# Fitting a minibinder to a helical site on a B2 protein-like target

A helical surface that mixes charged and nonpolar side chains sets a binder two tasks at once: covering the greasy patches closely, and compensating any polar group that loses its water in the process. The target here, a B2 protein-like sequence from Dryophthorinae (possibly one domain of the protein), offered such a surface to a 93-residue minibinder. All structures were computed rather than measured, so every effect on binding should be read as a prediction.

Target sequence: MKLISASFLLVIGFTLIQAQGEIRDEILTHSTHCVGETGADLALVEQARRGVFQDDPNLRSFAFCMSRRLGFQNEAGEIQRELIRERLASLLSADIADQLVKACLIEKATPEETAAAAYRCYYETAPTRVVIF

Starting binder: NKIKELIKDHTKKIEELLKLAEKFADGTEEGKELFKILEKAIEKYEKVAAKIRKEEDDDDEDDDEEKRKEASLKYIFIEIKELAEEIIEAAKQ

A model of the two together, with the target as the first chain:
Amino acid sequence: MKLISASFLLVIGFTLIQAQGEIRDEILTHSTHCVGETGADLALVEQARRGVFQDDPNLRSFAFCMSRRLGFQNEAGEIQRELIRERLASLLSADIADQLVKACLIEKATPEETAAAAYRCYYETAPTRVVIF
Amino acid sequence: NKIKELIKDHTKKIEELLKLAEKFADGTEEGKELFKILEKAIEKYEKVAAKIRKEEDDDDEDDDEEKRKEASLKYIFIEIKELAEEIIEAAKQ
Repeated sequence: MKLISASFLLVIGFTLIQAQGEIRDEILTHSTHCVGETGADLALVEQARRGVFQDDPNLRSFAFCMSRRLGFQNEAGEIQRELIRERLASLLSADIADQLVKACLIEKATPEETAAAAYRCYYETAPTRVVIF
Repeated sequence: NKIKELIKDHTKKIEELLKLAEKFADGTEEGKELFKILEKAIEKYEKVAAKIRKEEDDDDEDDDEEKRKEASLKYIFIEIKELAEEIIEAAKQ
């Protein structure tokens, strides 16, 4: 039991760590593009990476750019609610996914404000702090 | 010529960060995985830098495109610094 349990935990731990690394590499690709596209202030983006999301037009555009590249909003800014729920459920759990969708996916006056509010809400509400840009 | 100076400065700092991170990475599975991600981030940096070196010999590039490339390099460099710091921090665990 100990040897099997230790080997099983090591494989699971390695798989989770590797999956996190692939997401982080994908996020870097998207965020590098979006910084260039929107002209977002790098100091503000750095703060956003730590959960401090300032109220800035270019930072909101950055959030929308990231949202589009991740498939969370389409080009028209429409929230892809079911797709987001499924992705969050696969990464976290169905219960946490339902909570985040209900609390954070609230349409605002513009697609940029919608994206920014969702990112801020995610950092404030999610049980773990995974680097998302 | 300004962006070439930025790349030169970043390359020196990246080499220092890589050497430092390598010393600590082997201590944990987290550190080993972060080091793989760090190497990928450095590769991304070098690809952008290589493109810039080719294009900077062409005087037709506009100011806005140069600003985008500069922002990309700076952003990737921020990620490289953060990855190196996380590797060192993981070793303290």

The binder met the target with its second and third helices. At each step, a script made two substitutions in the current lead, initially the starting design.

## Step 1: Lys12Pro and Glu85Lys

Neither binder residue, Lys12 in helix 1 or Glu85 in helix 3, touched the target steadily. The variant outperformed the starting design in silico and became the current lead, carrying both substitutions forward. The new residues also made no steady contact. Elsewhere, binder Glu33 gained packing on target Gly21, and binder Glu82 lost its salt bridge to target Arg49. These changes did not explain the gain, particularly as proline usually strains a helix.

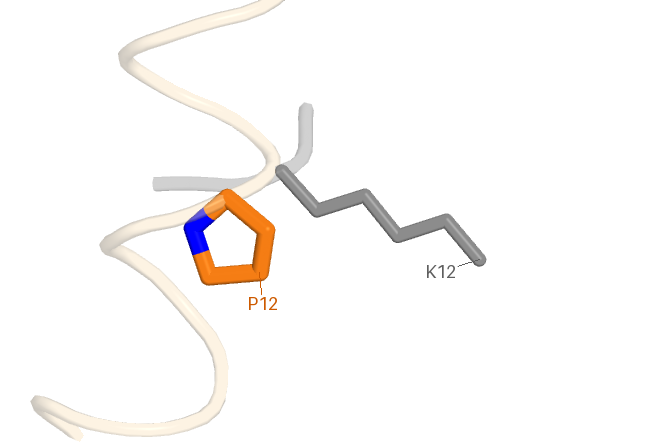
Lys12Pro is shown with the old side chain gray and the new one orange; target residues, blue in close-ups, are too distant to appear. Each close-up shows one of several predicted models, with close polar atoms joined by dashes; some don't hold up in repeat predictions, and the text doesn't count them.

## Step 2: Glu30Lys and Ala41Glu

In binder helix 2, Glu30 grazed target Ile17 and Ala41 grazed target Leu28. Predicted affinity fell sharply, and no reliable binding arrangement emerged. A carboxylate beside the target's nonpolar Leu28 and acidic Asp25 may have been costly, though the charge reversal at position 30 could also have contributed.

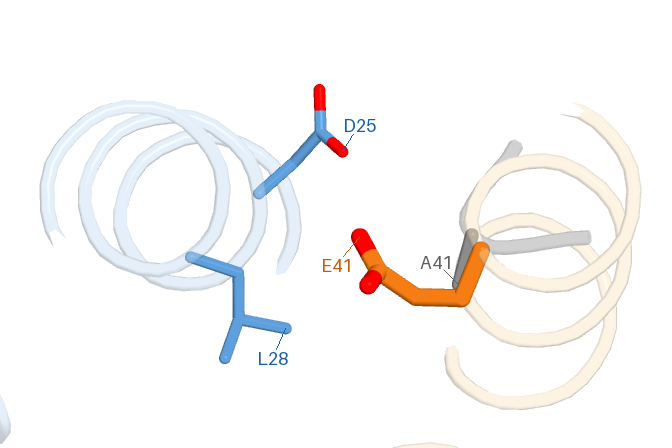
Ala41Glu is shown with target Asp25 and Leu28.

## Step 3: Leu18Tyr and Asp63Glu

Binder Leu18 in helix 1 and Asp63 in helix 3 had no lasting target contacts. Predicted binding was essentially unchanged, and neither substitution was kept. The replacements likewise stayed clear of the target, which probably explained their neutrality.

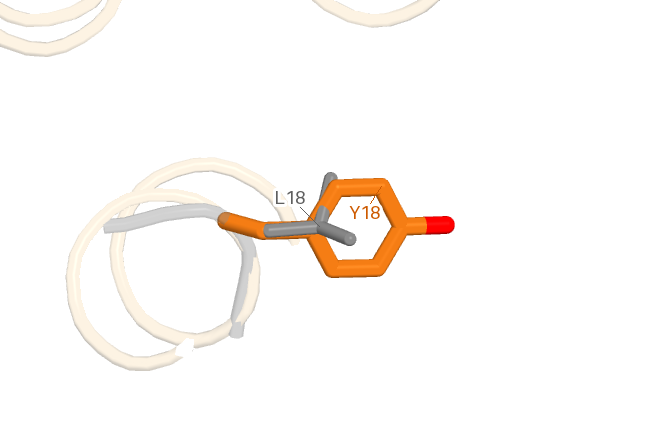
Leu18Tyr is shown with no target residue close enough to draw.

## Step 4: Glu33Asp and Ile76Phe

Binder Glu33 in helix 2 lay against target Ile17, Gln18 and Gly21, while Ile76 in helix 3 rested on target Thr32. The variant was a far poorer predicted binder and could not be placed with confidence. Aspartate might have been too short to preserve the packing, or phenylalanine too bulky against Thr32.

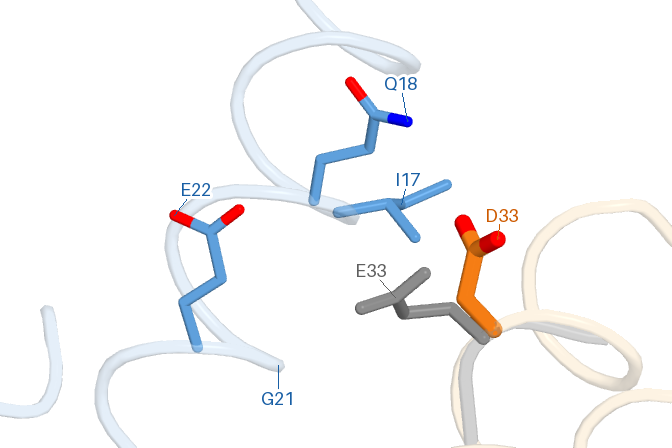
Glu33Asp, overlaid on the lead's pose, is shown with target Ile17, Gln18, Gly21 and Glu22.

## Step 5: Glu33Leu and Ile76Phe

The same binder positions changed, with leucine now replacing the glutamate beside target Ile17, Gln18 and Gly21, and phenylalanine the isoleucine on Thr32. This pair underperformed badly in silico, again without a dependable pose. Suspicion fell on the shared Phe76, although position 33 might simply have tolerated neither replacement.

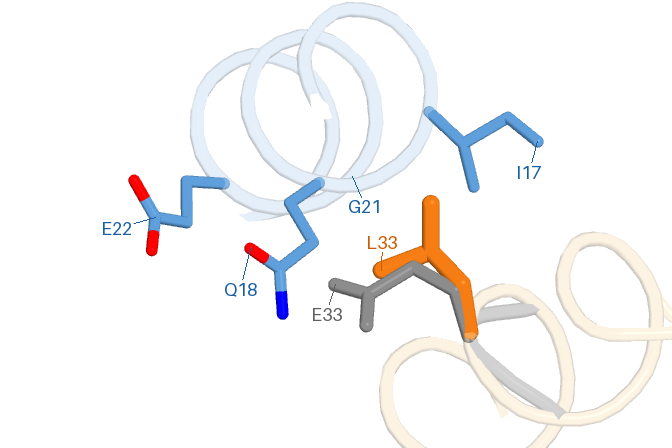
Glu33Leu, overlaid on the lead's pose, is shown with target Ile17, Gln18, Gly21 and Glu22.

## Step 6: Ala41Phe and Lys44Arg

Binder Ala41 just reached target Leu28; Lys44, a turn along helix 2, formed a salt bridge with target Asp25 and packed against Leu28 and Thr29. The combination was predicted to be very harmful, and the binder's placement became uncertain. Arginine preserved the charge, so crowding by two larger side chains seemed a plausible cause.

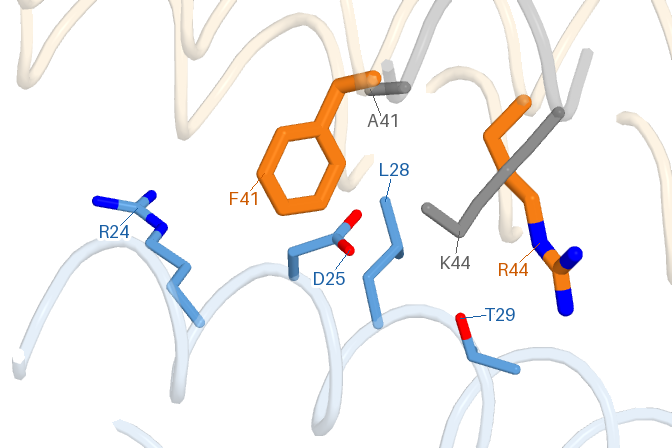
Ala41Phe and Lys44Arg, overlaid on the lead's pose, are shown with target Arg24, Asp25, Leu28 and Thr29.

## Step 7: Glu29Gln and Leu83Ala

Binder Glu29 in helix 2 leaned on target Phe14, and Leu83 in helix 3 on target Arg24. Predicted affinity dropped steeply, leaving no trustworthy complex to inspect. Glutamine kept glutamate's shape, so losing leucine's cover over the arginine was the likelier cause, though unproven.

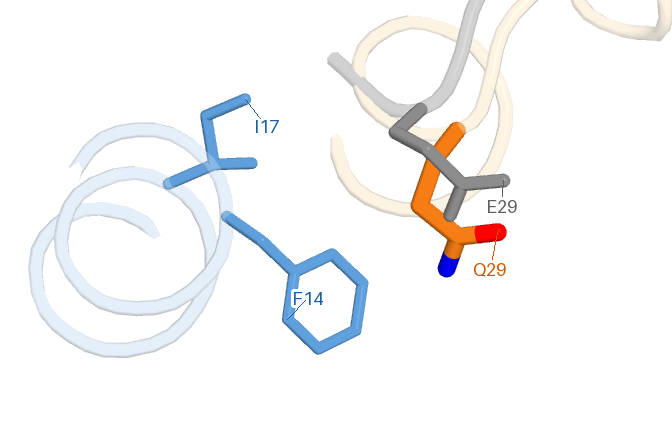
Glu29Gln, overlaid on the lead's pose, is shown with target Phe14 and Ile17.

## Step 8: Arg68His and Leu83Gln

In binder helix 3, Arg68 packed against target Gly36 and Leu83 against target Arg24. The result was a poorer predicted binder. His68 kept its packing and added a hydrogen bond to the Gly36 backbone, but Gln83 scarcely reached Arg24. Binder Glu33 also traded target Gln18 and Gly21 for Phe14. The lost packing may have outweighed the new bond.

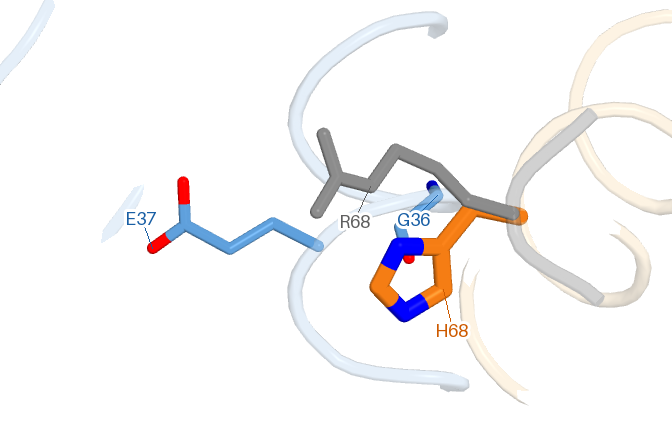
Arg68His is shown with target Gly36 and Glu37.

## Step 9: Lys40His and Glu82Ala

Binder Lys40 in helix 2 lay against target Asp25, while Glu82 in helix 3 only brushed target Arg24. The variant underperformed by a wide margin in silico. His40 hardly met Asp25, Ala82 remained marginal, and binder Glu33 lost target Gly21. Shorter and mostly uncharged, histidine was probably a weaker partner for the aspartate, but these small contact changes did not fully explain the drop.

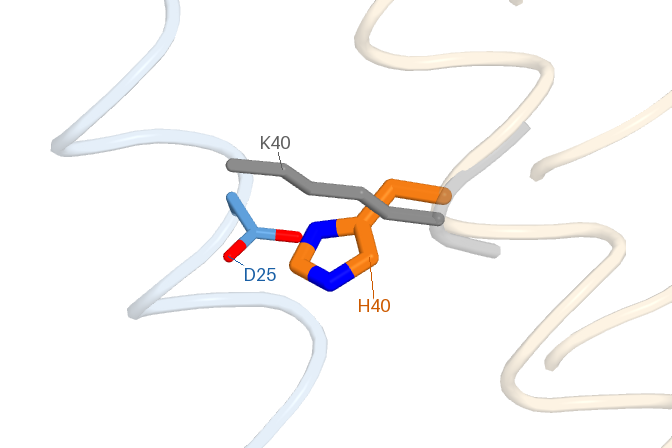
Lys40His is shown with target Asp25.

## Step 10: Ser72Gln and Glu82Asn

Both residues of binder helix 3 made glancing contacts, Ser72 with target Thr32 and Glu82 with target Arg24. Predicted affinity rose, and this variant became the current lead. Gln72 hydrogen-bonded to the Thr32 backbone and packed against Thr32 and Gly36, while Asn82 hydrogen-bonded to target Glu46. Binder Lys74 lost contact with target Leu42. Glutamine apparently spanned a gap that serine could not, and asparagine replaced a negative charge near Glu46 with a hydrogen-bond donor. Either or both could have mattered.

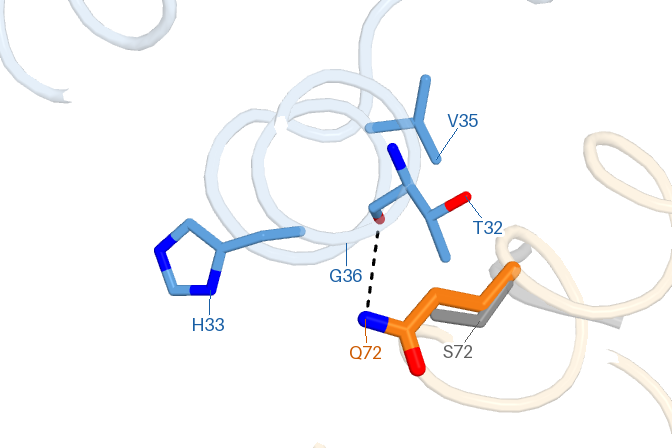
Ser72Gln is shown with target Thr32, His33, Val35 and Gly36.

## Step 11: Gln72Trp and Ile76Tyr

Binder Gln72 was bonded to the backbone of target Thr32 and touched Gly36, while Ile76 also packed on Thr32. These substitutions were predicted to be severely harmful, and no convincing pose was found. Two large rings may not have fitted against that stretch of helix, and the glutamine amide was gone.

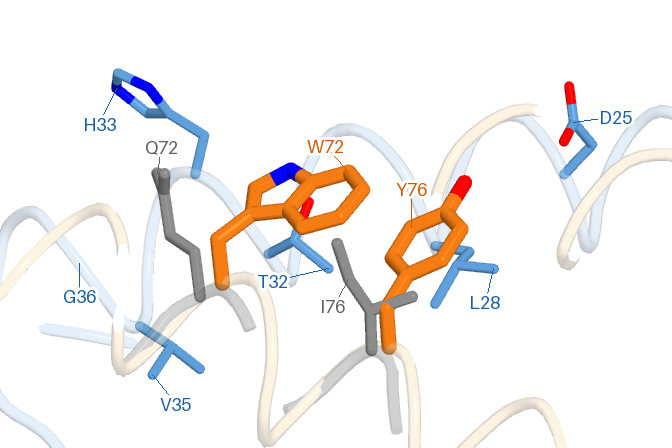
Gln72Trp and Ile76Tyr are shown with target residues including Leu28, Thr32, Val35 and Gly36.

## Step 12: Ile37Ala and Gln72Asn

Binder Ile37 in helix 2 covered target Gly21 and Arg24, and Gln72 reached target Thr32 and Gly36. The variant was a much poorer predicted binder, with an unresolved binding mode. Both side chains had been shortened: alanine could have left a void over the glycine, and asparagine's amide could have fallen short of the backbone.

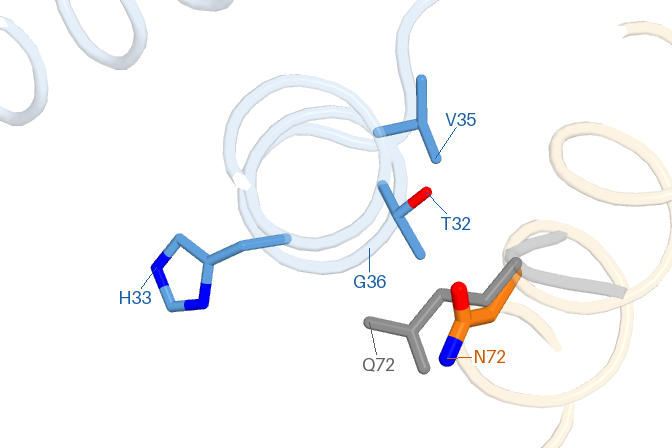
Gln72Asn, overlaid on the lead's pose, is shown with target Thr32, His33, Val35 and Gly36.

## Step 13: Tyr75Ala and Asn82Ile

Binder Tyr75 in helix 3 nestled among target Leu28, Ser31, Thr32, Val35, Leu42 and Val45, hydrogen-bonding to Ser31; Asn82 bonded to target Glu46. Predicted affinity plunged, and the binder had no well-defined position. Removing the ring presumably emptied a largely nonpolar pocket, while isoleucine could offer Glu46 no side-chain hydrogen bond.

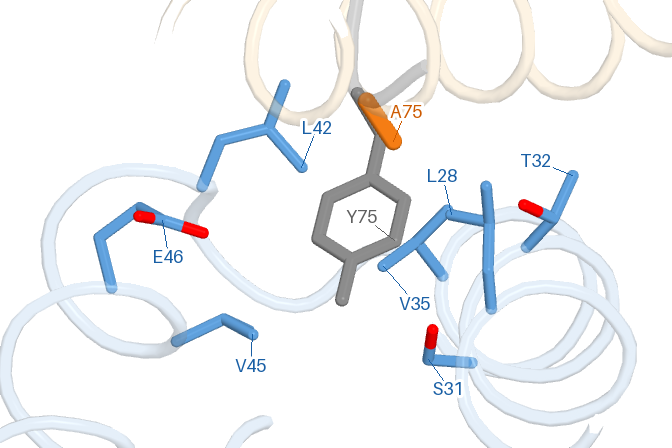
Tyr75Ala, overlaid on the lead's pose, is shown with target residues including Leu28, Ser31, Val35, Leu42 and Val45.

## Step 14: Asp64Lys and Leu83Phe

In binder helix 3, Asp64 had no steady target partner and Leu83 rested on target Arg24. The pair was predicted to be harmless but no real help, so the lead stayed. Lys64 remained off the interface, and Phe83 still packed on Arg24, suggesting that either large nonpolar residue could serve. However, binder Tyr75 lost target Leu28 and Val45, and binder Glu79 lost its Arg24 salt bridge and approached the like-charged target Glu46.

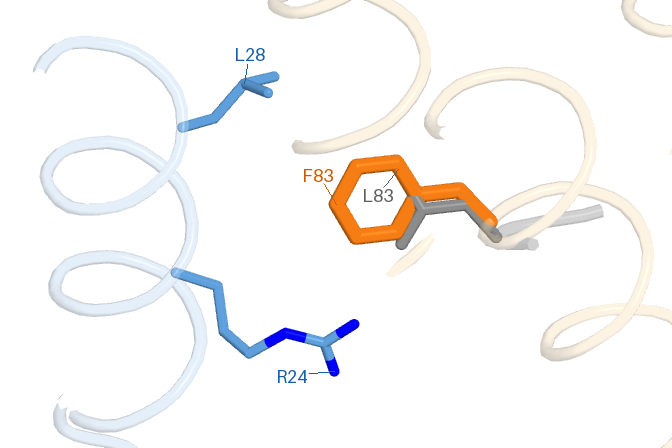
Leu83Phe is shown with target Arg24 and Leu28.

## Step 15: Lys40His and Glu79Phe

Binder Lys40 touched target Asp25, while Glu79 in helix 3 formed salt bridges with target Arg24 and Arg49 and packed on Leu28. This variant underperformed the current lead in silico. Phe79 retained only the Leu28 contact, and His40 again barely reached Asp25. Binder Glu33, Lys44 and Tyr75 lost target Gln18, Thr29 and Leu28, respectively. Weaker charge pairing at either substituted position could have been responsible.

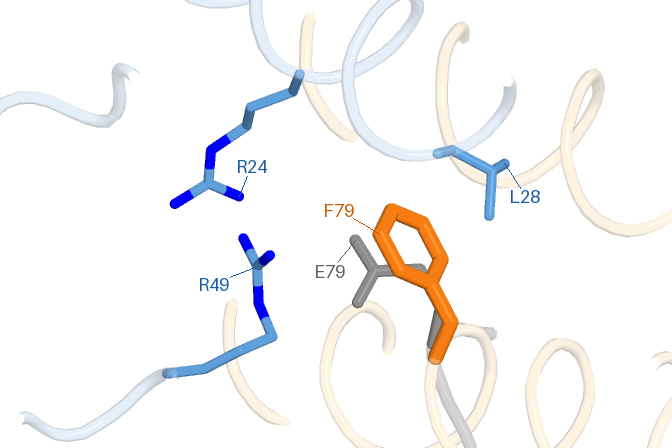
Glu79Phe is shown with target Arg24, Leu28 and Arg49.

## Step 16: Ala41Phe and Arg68Tyr

Binder Ala41 lightly touched target Leu28, and Arg68 lay against target Gly36. Predicted affinity fell heavily. The binder shifted, placing Phe41 on target Arg24 and Leu28, and Tyr68 on Thr32. New contacts included a salt bridge from binder Lys81 to target Glu46, but binder Glu33 lost target Gln18 and Gly21, and Lys40 lost Asp25. The rings may have found room only by displacing helix 2.

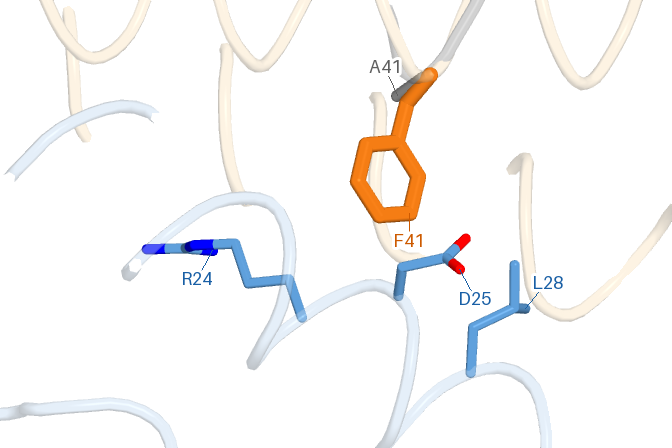
Ala41Phe is shown with target Arg24, Asp25 and Leu28, with the old binder overlaid on the new pose.

## Step 17: Lys40Tyr and Gln72Ala

Binder Lys40 packed on target Asp25, and Gln72 engaged target Thr32 and Gly36. The changes were predicted to be harmful. Tyr40 preserved the packing, though without a positive charge, whereas Ala72 lost the backbone hydrogen bond and only skimmed Thr32. That fitted a useful role for glutamine's reach without isolating it.

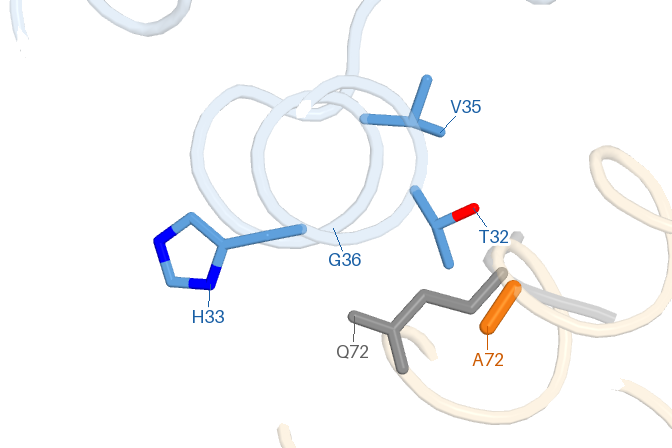
Gln72Ala is shown with target Thr32, His33, Val35 and Gly36.

## Step 18: Ile76Ser and Asn82Glu

Binder Ile76 sat against target Thr32, and Asn82 hydrogen-bonded to target Glu46. A far poorer predicted binder resulted. Ser76 and Glu82 hardly touched those partners, and binder Glu79 came close to Glu46. Binder Gln72 lost its backbone bond, while Lys40 and Lys44 lost packing on target Asp25 and Leu28, respectively. Reduced nonpolar contact and repulsion between carboxylates may together have loosened the interface.

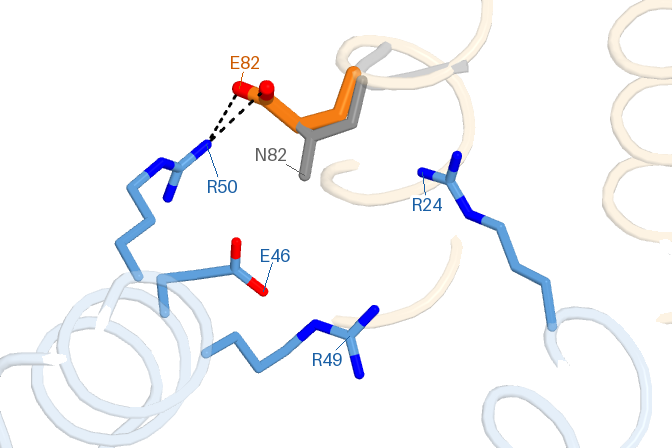
Asn82Glu is shown with target Arg24, Glu46, Arg49 and Arg50.

## The final design and the target's preferences

The best design came from step 10 and carried Lys12Pro, Ser72Gln, Glu82Asn and Glu85Lys. It far outperformed the starting design in silico, with a confidently modeled interface.

Final binder: NKIKELIKDHTPKIEELLKLAEKFADGTEEGKELFKILEKAIEKYEKVAAKIRKEEDDDDEDDDEEKRKEAQLKYIFIEIKNLAKEIIEAAKQ

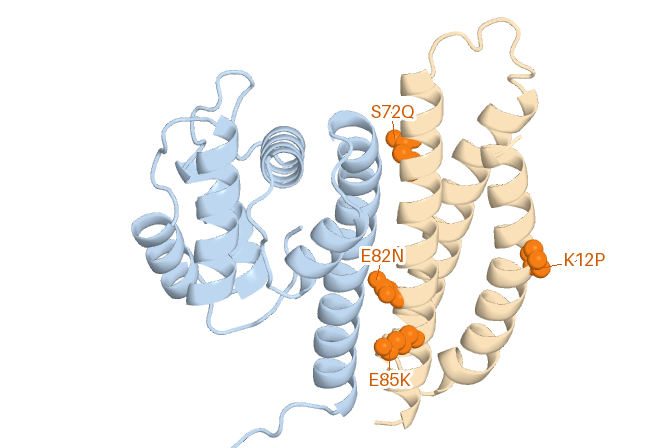
The final complex is shown with the target pale blue, the binder pale orange and side chains that differ from the start as orange spheres.

Because substitutions came in pairs, preferences at single positions remained inferences. On binder helix 3, the predictions favored Tyr75 in the pocket around target Leu28, Ser31 and Val35, with a medium-sized nonpolar residue at 76 against Thr32. They favored a long amide at 72 to reach the Thr32 backbone, beside Arg68 on Gly36, and a neutral donor at 82 facing target Glu46. Binder Glu79 and Glu86 supplied negative charge for the target's arginines, while leucine or phenylalanine at 83 covered Arg24.

On helix 2, the predictions favored Glu33 and Ile37 packed around target Gly21, a small residue at 41, and lysines at 40 and 44 beside target Asp25. They disfavored variants with aromatic rings at 41 or 76, shortened side chains at 37, 72, 75, 76 or 83, or a carboxylate restored beside target Glu46.